The target is a DUF1987 domain-containing protein from the Bacteroidota/Chlorobiota group.

Target sequence: MSEDLKIDGTEDSPTIELNAERGEIVISGRSLPEDAFSFYAPVMNWISSYISSPKSESVFIFKLEYFNTASAKQIFKIVGMANDLSKTHKVSVKWYYDEGDRDMLSSGERFSKLTNLPFEYIQN

Starting nanobody, numbered sequentially like the target rather than by an antibody scheme: QVQLQESGGGLVQPGGSLRLSCAASGDIFSIVYIGWYRQSPGKQRELVATITSGGRTGHVYSVKGRFTISRENAKNAWYLQMNSLKPEDTGVYYCHAFLYGDRNSWGQGTQVTVSS

Modelled complex:
């Protein structure tokens, strides 16, 4: 069983809140880590463990101000894991964006097109 | 190959402190992140804290503010400083390395017992 895990964010790396008790995966802030693979690796492994014994409903929440190309690859992998889980459990995505930030909204729409997940787009 | 050796466990009274050490040898440059896990009696092994090669740390809620994970690159060693220990912290603590190529290495574990 996974226990809730938090990684505190910095100016250039997001806050990660992995809530097994509530079935919530929250990624927020700015994602510009120098090594995106290494930064997200413990997150990926936590999610893999969670998925082996998940809650009946899971929500993946993205509240990102910005992310670079290397982070986008990692985010896509997380969305893929959510999509795989959705084949057997109820899963949804909440994608936040600032008013007028068409680039962030478009990024969410592009990820959505590659999955069968329900995305809810939420303006800050 | 990465070999991990834990040390620093023992018997301590509630409210006390312990510092666990994890020494790595072998292909240490393949380490992506280090995690400390614990296995309490009758429970599954559970993650406690993580530290990436870039120095980013994560902690589970039950140890936040009490445990601190750190590393000393010159010694290829990682530490778990455990303060304000409680009886529920009792268990075998394992050092874990996640390696490039989706490989894992585990230490043999060190016993921590928090009892009056």
């Amino acid at each position: 069983m996974s226990e809730d895990l938090k990684i505190d964010g910095t100016e250039d790396s997001p806050t990660i809140e992995l809530n097994a008790e509530r079935g919530e995966i929250v990624i927020s802030g700015r994602s510009l880590p120098e090594d995106a693979f290494s930064f997200y690796a413990p997150v990926m492994n936590w999610i893999s463990s969670y998925i082996s014994s998940p809650k009946s409903e899971s929500v993946f929440i993205f509240k990102l101000e910005y992310f670079n190309t290397a982070s986008a690859k990692q985010i896509f992998k997380i969305v893929g894991m959510a999509n795989d889980l959705s084949k057997t459990h109820k899963v949804s995505v909440k994608w936040y964006y600032d008013e007028g930030d068409r680039d962030m909204l478009s990024s969410g729409e592009r990820f959505s097109k590659l999955t069968n997940l329900p995305f809810e787009y939420i303006q800050n | 190959q990465v070999q991990l050796q834990e040390s620093g466990g023992g018997l301590v009274q509630p409210g006390g402190s312990l510092r666990l050490s994890c020494a790595a040898s072998g292909d240490i440059f393949s380490i992506v992140y280090i995690g400390w896990y614990r296995q309490s009696p009758g429970k599954q092994r559970e993650l406690v804290a993580t530290i990436t090669s870039g120095g980013r740390t994560g902690h589970v809620y039950s140890v936040k503010g009490r445990f601190t994970i750190s590393r000393e690159n010159a010694k290829n060693a990682w530490y778990l400083q455990m303060n304000s220990l409680k009886p529920e912290d009792t268990g075998v603590y394992y050092c874990h390395a996640f390696l490039y190529g989706d490989r894992n290495s585990w230490g043999q574990g060190t016993q921590v017992t928090v009892s009056s």

Every structure and outcome here is a prediction based on a modeled interface, not a measurement.

The nanobody's F98, in CDR3, rests against the target's helical residues A41 and N45, so what does F98A do? It is predicted to be severely damaging, and the starting sequence remains the working design, the one each step builds on and is compared with. The variant cannot be placed reliably on the target, probably because a methyl group cannot fill the space of the ring.

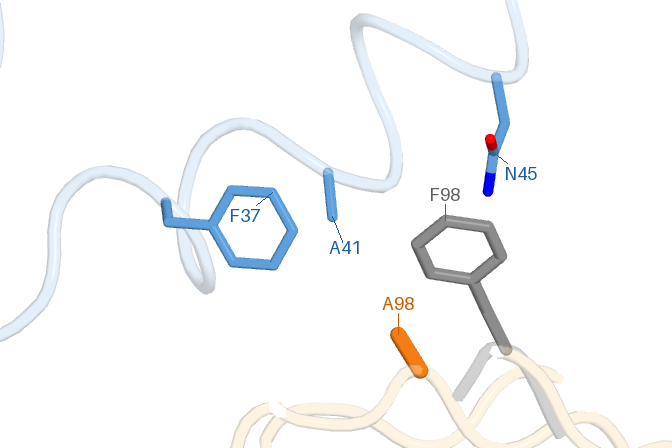
F98A near target F37, A41 and N45, with the old side chain in gray, the new one in orange and target residues in blue. Here and below, any dashes link polar atoms that lie close in one sampled model; some don't hold up in repeat predictions, and the text doesn't count them.

What if F98N puts a polar amide in place of the ring that meets target A41 and N45? The change is computed to be unfavorable, though less so than alanine, and is dropped. Again no dependable binding mode emerges. Asparagine restores some bulk, but the position seems to need a larger, nonpolar surface.

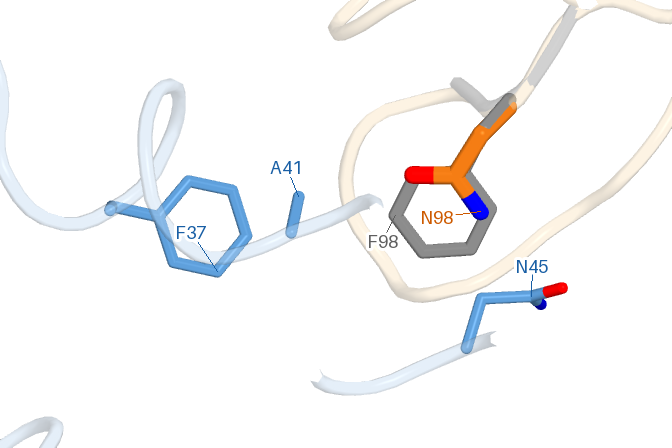
F98N near target F37, A41 and N45.

Y100, also in CDR3, lies against target F37. How does Y100V fare? It underperforms in silico and is set aside. Valine makes no lasting contact with the target, and a hydrogen bond from nanobody Q44 to the backbone of target M1 disappears. Although hydrophobic, valine is probably too short to reach F37.

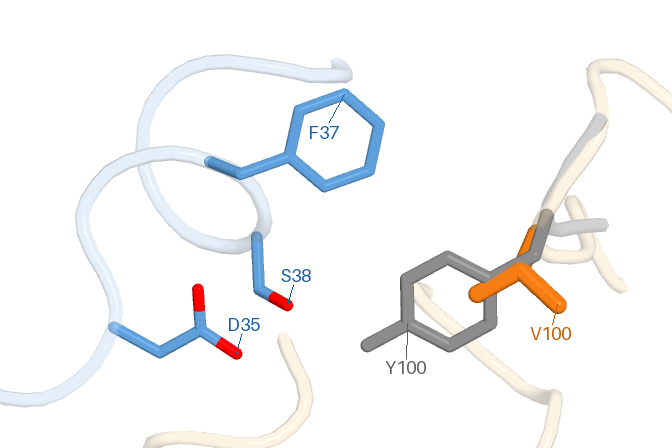
Y100V near target D35, F37 and S38.

G58, in CDR2, only grazes the target's strand residues L5, K6 and I7. What comes of G58Y? The step is predicted to diminish binding sharply, so glycine stays. The complex no longer takes a clear shape. The neighboring nanobody residue H59 pairs backbone to backbone with target K6, and chains lying that close may leave no room for a ring.

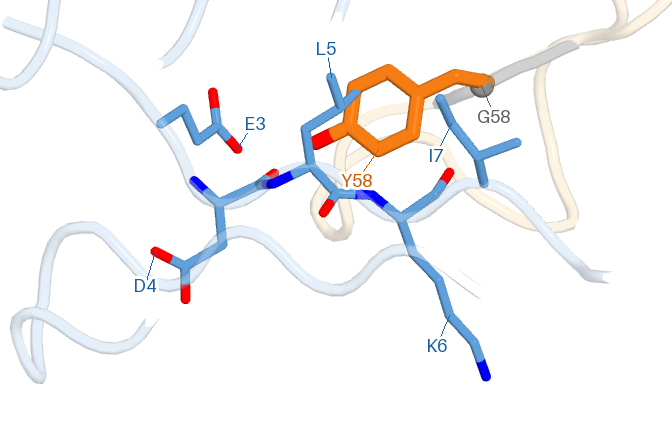
G58Y, laid onto the earlier design's pose, near target L5, K6 and I7.

In CDR1, Y33 covers target A41, P42 and N45 and forms a hydrogen bond with N45. What is the effect of Y33W? It is predicted to be advantageous and enters the working design. Tryptophan covers the same residues without that hydrogen bond. Nanobody S53 and R56 gain hydrogen bonds to target S38 and S13, respectively, while nanobody F98 leaves target A41 and the bond from Q44 to target M1 is lost. A broader ring probably suits this partly nonpolar helix face better than a hydroxyl does.

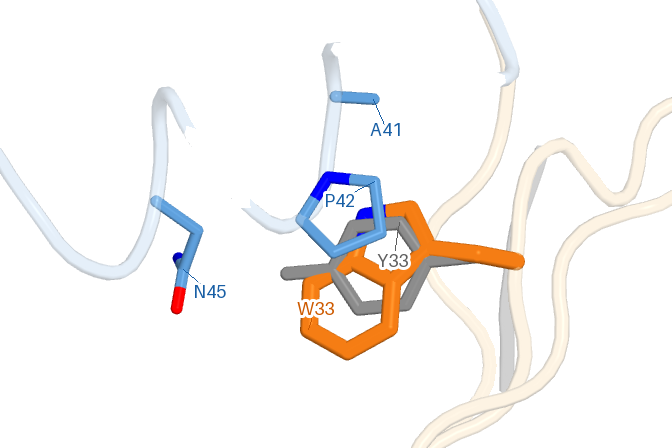
Y33W near target A41, P42 and N45.

F29, another CDR1 residue, has no lasting contact with the target. How does F29S compare? It outperforms in silico and is carried forward alongside Y33W. Serine makes no stable contact either. Nanobody Y61 replaces L47 against target L5, nanobody R56 loses its bond to target S13, and nanobody K64 moves away from the similarly charged target K6. That separation could help, but the contacts do not clearly explain the gain.

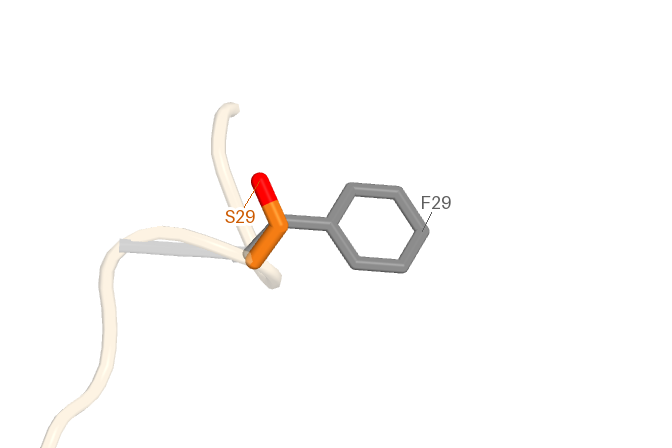
F29S, with no target residue close enough to be drawn.

T50, in CDR2, sits against target P42. What happens with T50H? The computed effect is strongly unfavorable, and threonine is retained. No trustworthy arrangement of the two proteins is found. The space beside the rigid proline is probably sized for a compact side chain, which the imidazole ring would overfill.

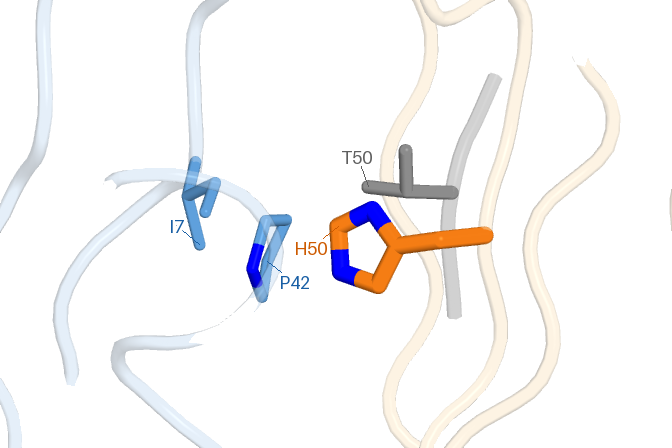
T50H near target I7 and P42.

V32, in CDR1, touches target F37 and S38. Where does V32W lead? It is predicted to be highly damaging and goes no further. The variant finds no convincing fit on the target. Tryptophan works at the adjacent position 33, but here it likely collides with the helix.

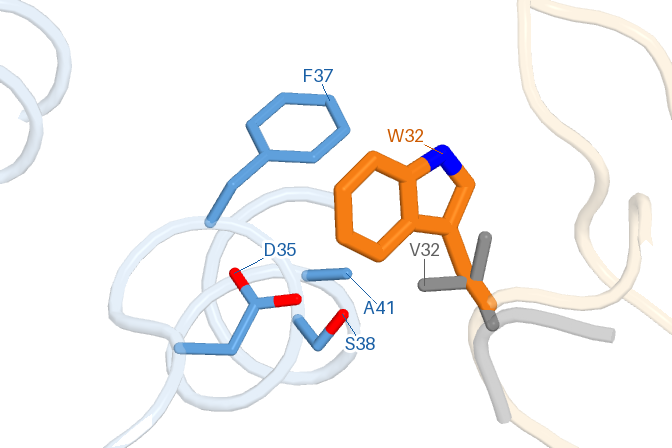
V32W near target D35, F37, S38 and A41.

How does Y100E, which puts a negative charge in place of the CDR3 ring touching target F37, turn out? Binding is predicted to diminish, and the working design keeps tyrosine. Glutamate holds no stable contact, although nanobody L47 returns to target L5. Like valine, it lacks a ring to lay against F37, which suggests that aromatic packing is what this position supplies.

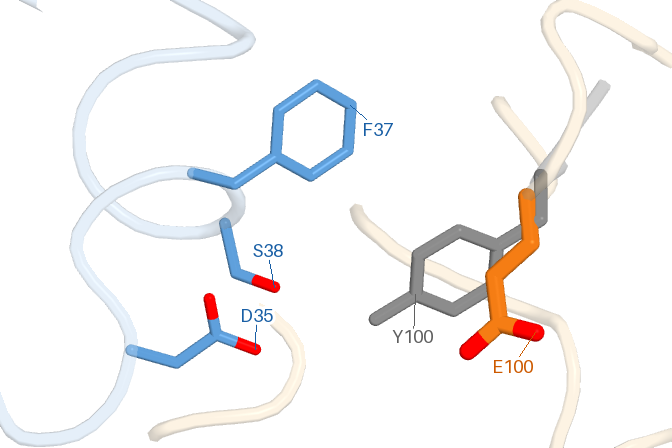
Y100E near target D35, F37 and S38.

What about V32F, a phenyl ring in place of the valine that meets target F37 and S38? It underperforms by a wide margin in silico and is discarded. As with tryptophan, the nanobody's placement becomes uncertain. Having an aromatic neighbor on the target is evidently not enough, and the site probably has room only for something compact.

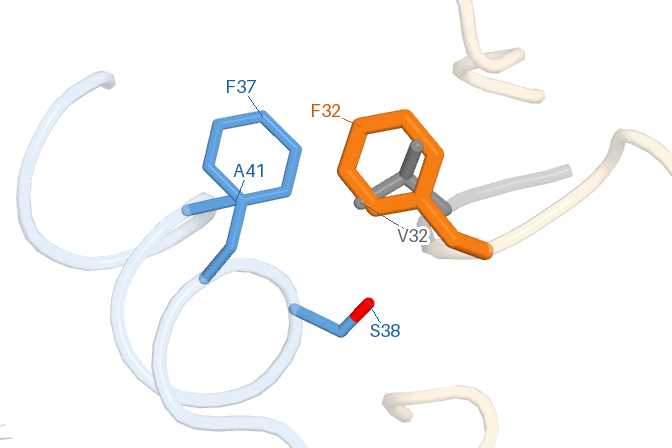
V32F, laid onto the earlier design's pose, near target F37, S38 and A41.

T52, in CDR2, nestles against target S38 and P42 in the working design. What does T52A bring? The change is computed to be very unfavorable and is not kept. Alanine only brushes target S38 and F39 and loses P42, while nanobody K64 again approaches the positive charge of target K6. Threonine's branched side chain likely fills a gap along the helix that alanine leaves open.

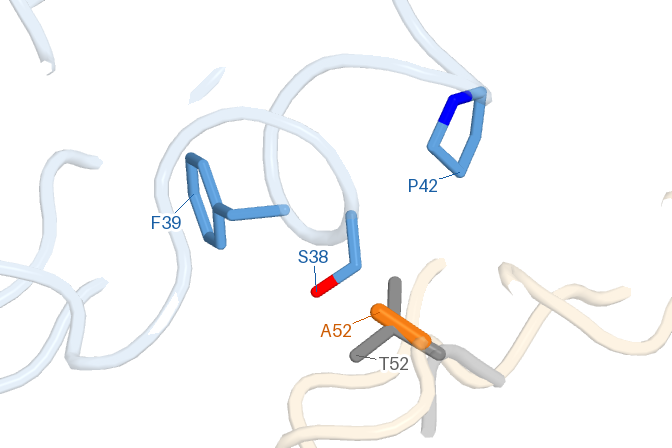
T52A near target S38, F39 and P42.

G58 still makes only glancing contact with target L5, K6 and I7. What is the result of G58I? A large loss of binding is predicted, so the working design stands. The model cannot settle on a bound position. Isoleucine often suits strands, but like tyrosine it probably holds these two backbones apart.

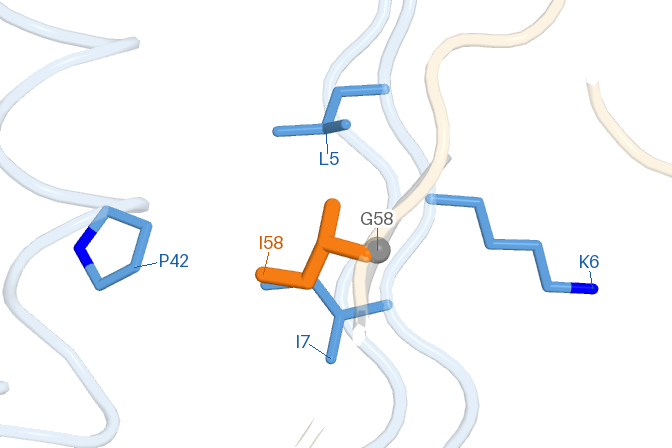
G58I, laid onto the earlier design's pose, near target L5, K6, I7 and P42.

R56, in CDR2, stretches across target T10 and F39. How does R56L perform? It is predicted to be seriously damaging and is left behind. Leucine keeps F39 but loses T10. Nanobody L47 takes over target L5 from Y61, the backbone of nanobody S62 loses its hydrogen bond to target E3, and nanobody K64 nears target K6. Leucine may be bulky in the wrong place while lacking arginine's flexible reach.

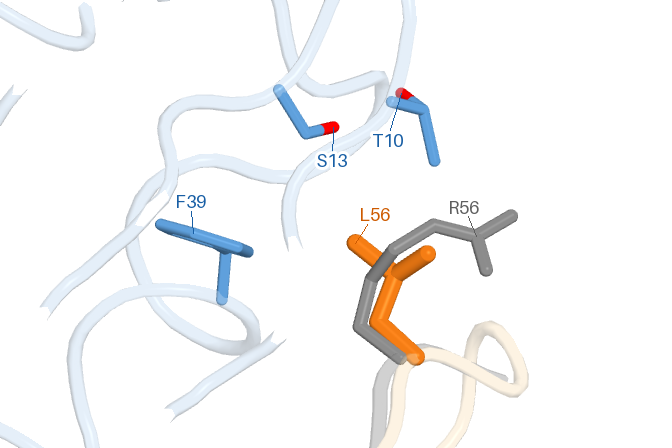
R56L near target T10, S13 and F39.

H59, in CDR2, is hydrogen bonded backbone to backbone with target K6. What follows from H59V? It is predicted to be tolerated, with about the same result as before, so histidine stays. Valine preserves the bond. Because the link runs through main-chain atoms, the side chain probably matters little as long as it suits an extended strand.

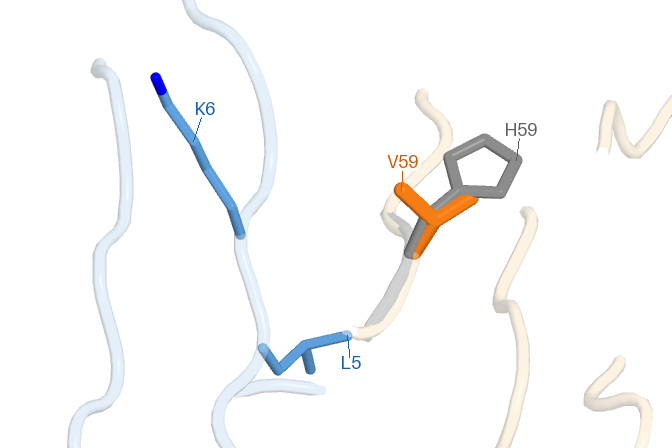
H59V near target L5 and K6.

What does R56A make of the position where arginine spans target T10 and F39? This step is predicted to boost binding and joins the working design. Alanine still touches F39 and gives up T10. Next door, nanobody T57 now hydrogen bonds to target D8, both backbone to backbone and through a side chain, and nanobody L47 regains target L5. Leucine also removes the charge yet fares poorly, so the benefit likely comes from small size, which lets CDR2 draw closer to the target.

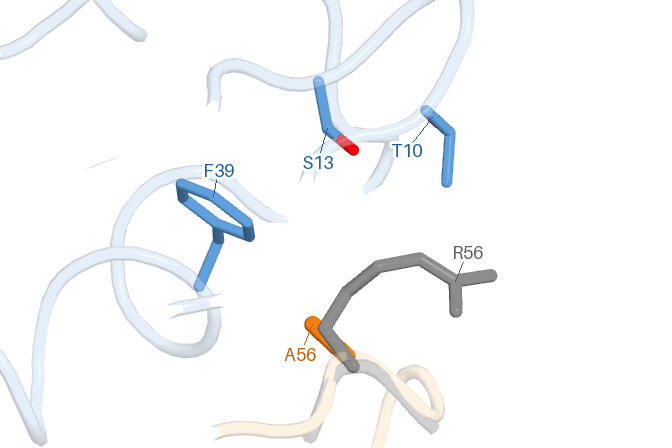
R56A near target T10, S13 and F39.

How does the design respond to T50G, which removes the side chain resting on target P42? The response is computed to be strongly unfavorable, and the change is rejected. No well-defined complex results. Glycine probably leaves a cavity and loosens the nanobody's strand. Together with histidine, it suggests that position 50 has a narrow range of acceptable sizes.

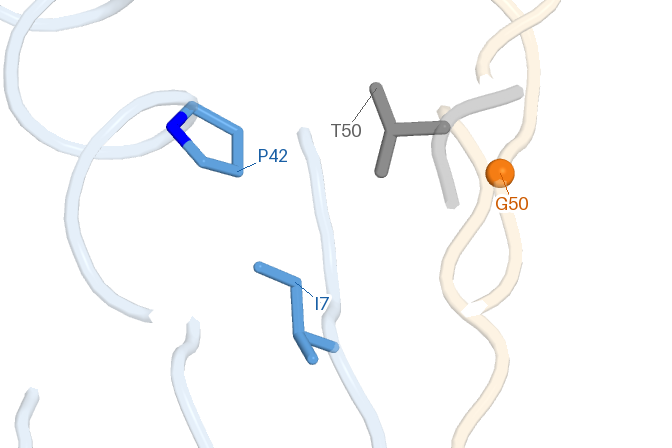
T50G near target I7 and P42.

With A56 in place, G58 lightly touches target D8 as well as L5, K6 and I7. What does G58I do in this setting? It again underperforms heavily in silico, and glycine remains. The variant has no reliable placement. Position 58 now lies between backbone links from nanobody T57 and H59, where a branched side chain probably still cannot fit.

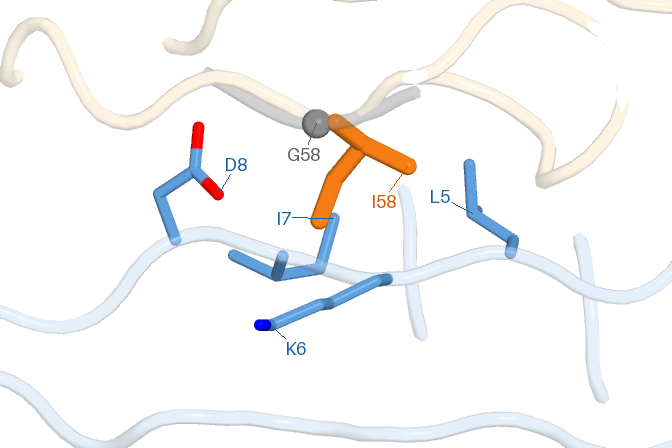
G58I, laid onto the earlier design's pose, near target L5, K6, I7 and D8.

The best design overall carries F29S/Y33W/R56A. It is predicted to bind far better than the starting nanobody, and its interface is modeled with confidence.

Final sequence: QVQLQESGGGLVQPGGSLRLSCAASGDISSIVWIGWYRQSPGKQRELVATITSGGATGHVYSVKGRFTISRENAKNAWYLQMNSLKPEDTGVYYCHAFLYGDRNSWGQGTQVTVSS

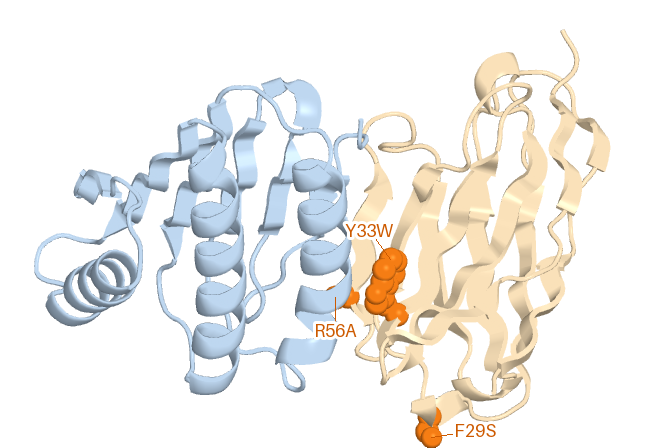
The whole final complex, with the target in pale blue, the nanobody in pale orange and the side chains changed by F29S/Y33W/R56A as orange spheres.

The predictions favor a binder that covers two surfaces of this target. On the helix, they favor tryptophan at nanobody position 33 over target A41, P42 and N45, and an aromatic ring at 100 against target F37. Compact, branched residues suit the tighter spots: nanobody V32 at target F37 and S38, T50 at P42, and T52 at S38, F39 and P42. Nanobody S53 adds a hydrogen bond to target S38. Phenylalanine is worth keeping at 98, although it was varied only in the starting design and is not among the final contacts.

Along the target's N-terminal strand and its flanking loops, the predictions favor close backbone pairing, with nanobody T57, H59 and Y61 bonded to target D8, K6 and D4, respectively. Nanobody Y61 also hydrogen bonds to target E17, and S62 to target E3. Alanine at 56 and glycine at 58 appear to permit this close approach, while 59 accepts histidine or valine. Away from the interface, serine is preferred to phenylalanine at 29, for unclear reasons.

The changes to avoid, by these predictions, are large rings at nanobody position 32, histidine or glycine at 50, alanine at 52, leucine at 56, bulk at 58, and loss of the aromatic ring at 98 or 100.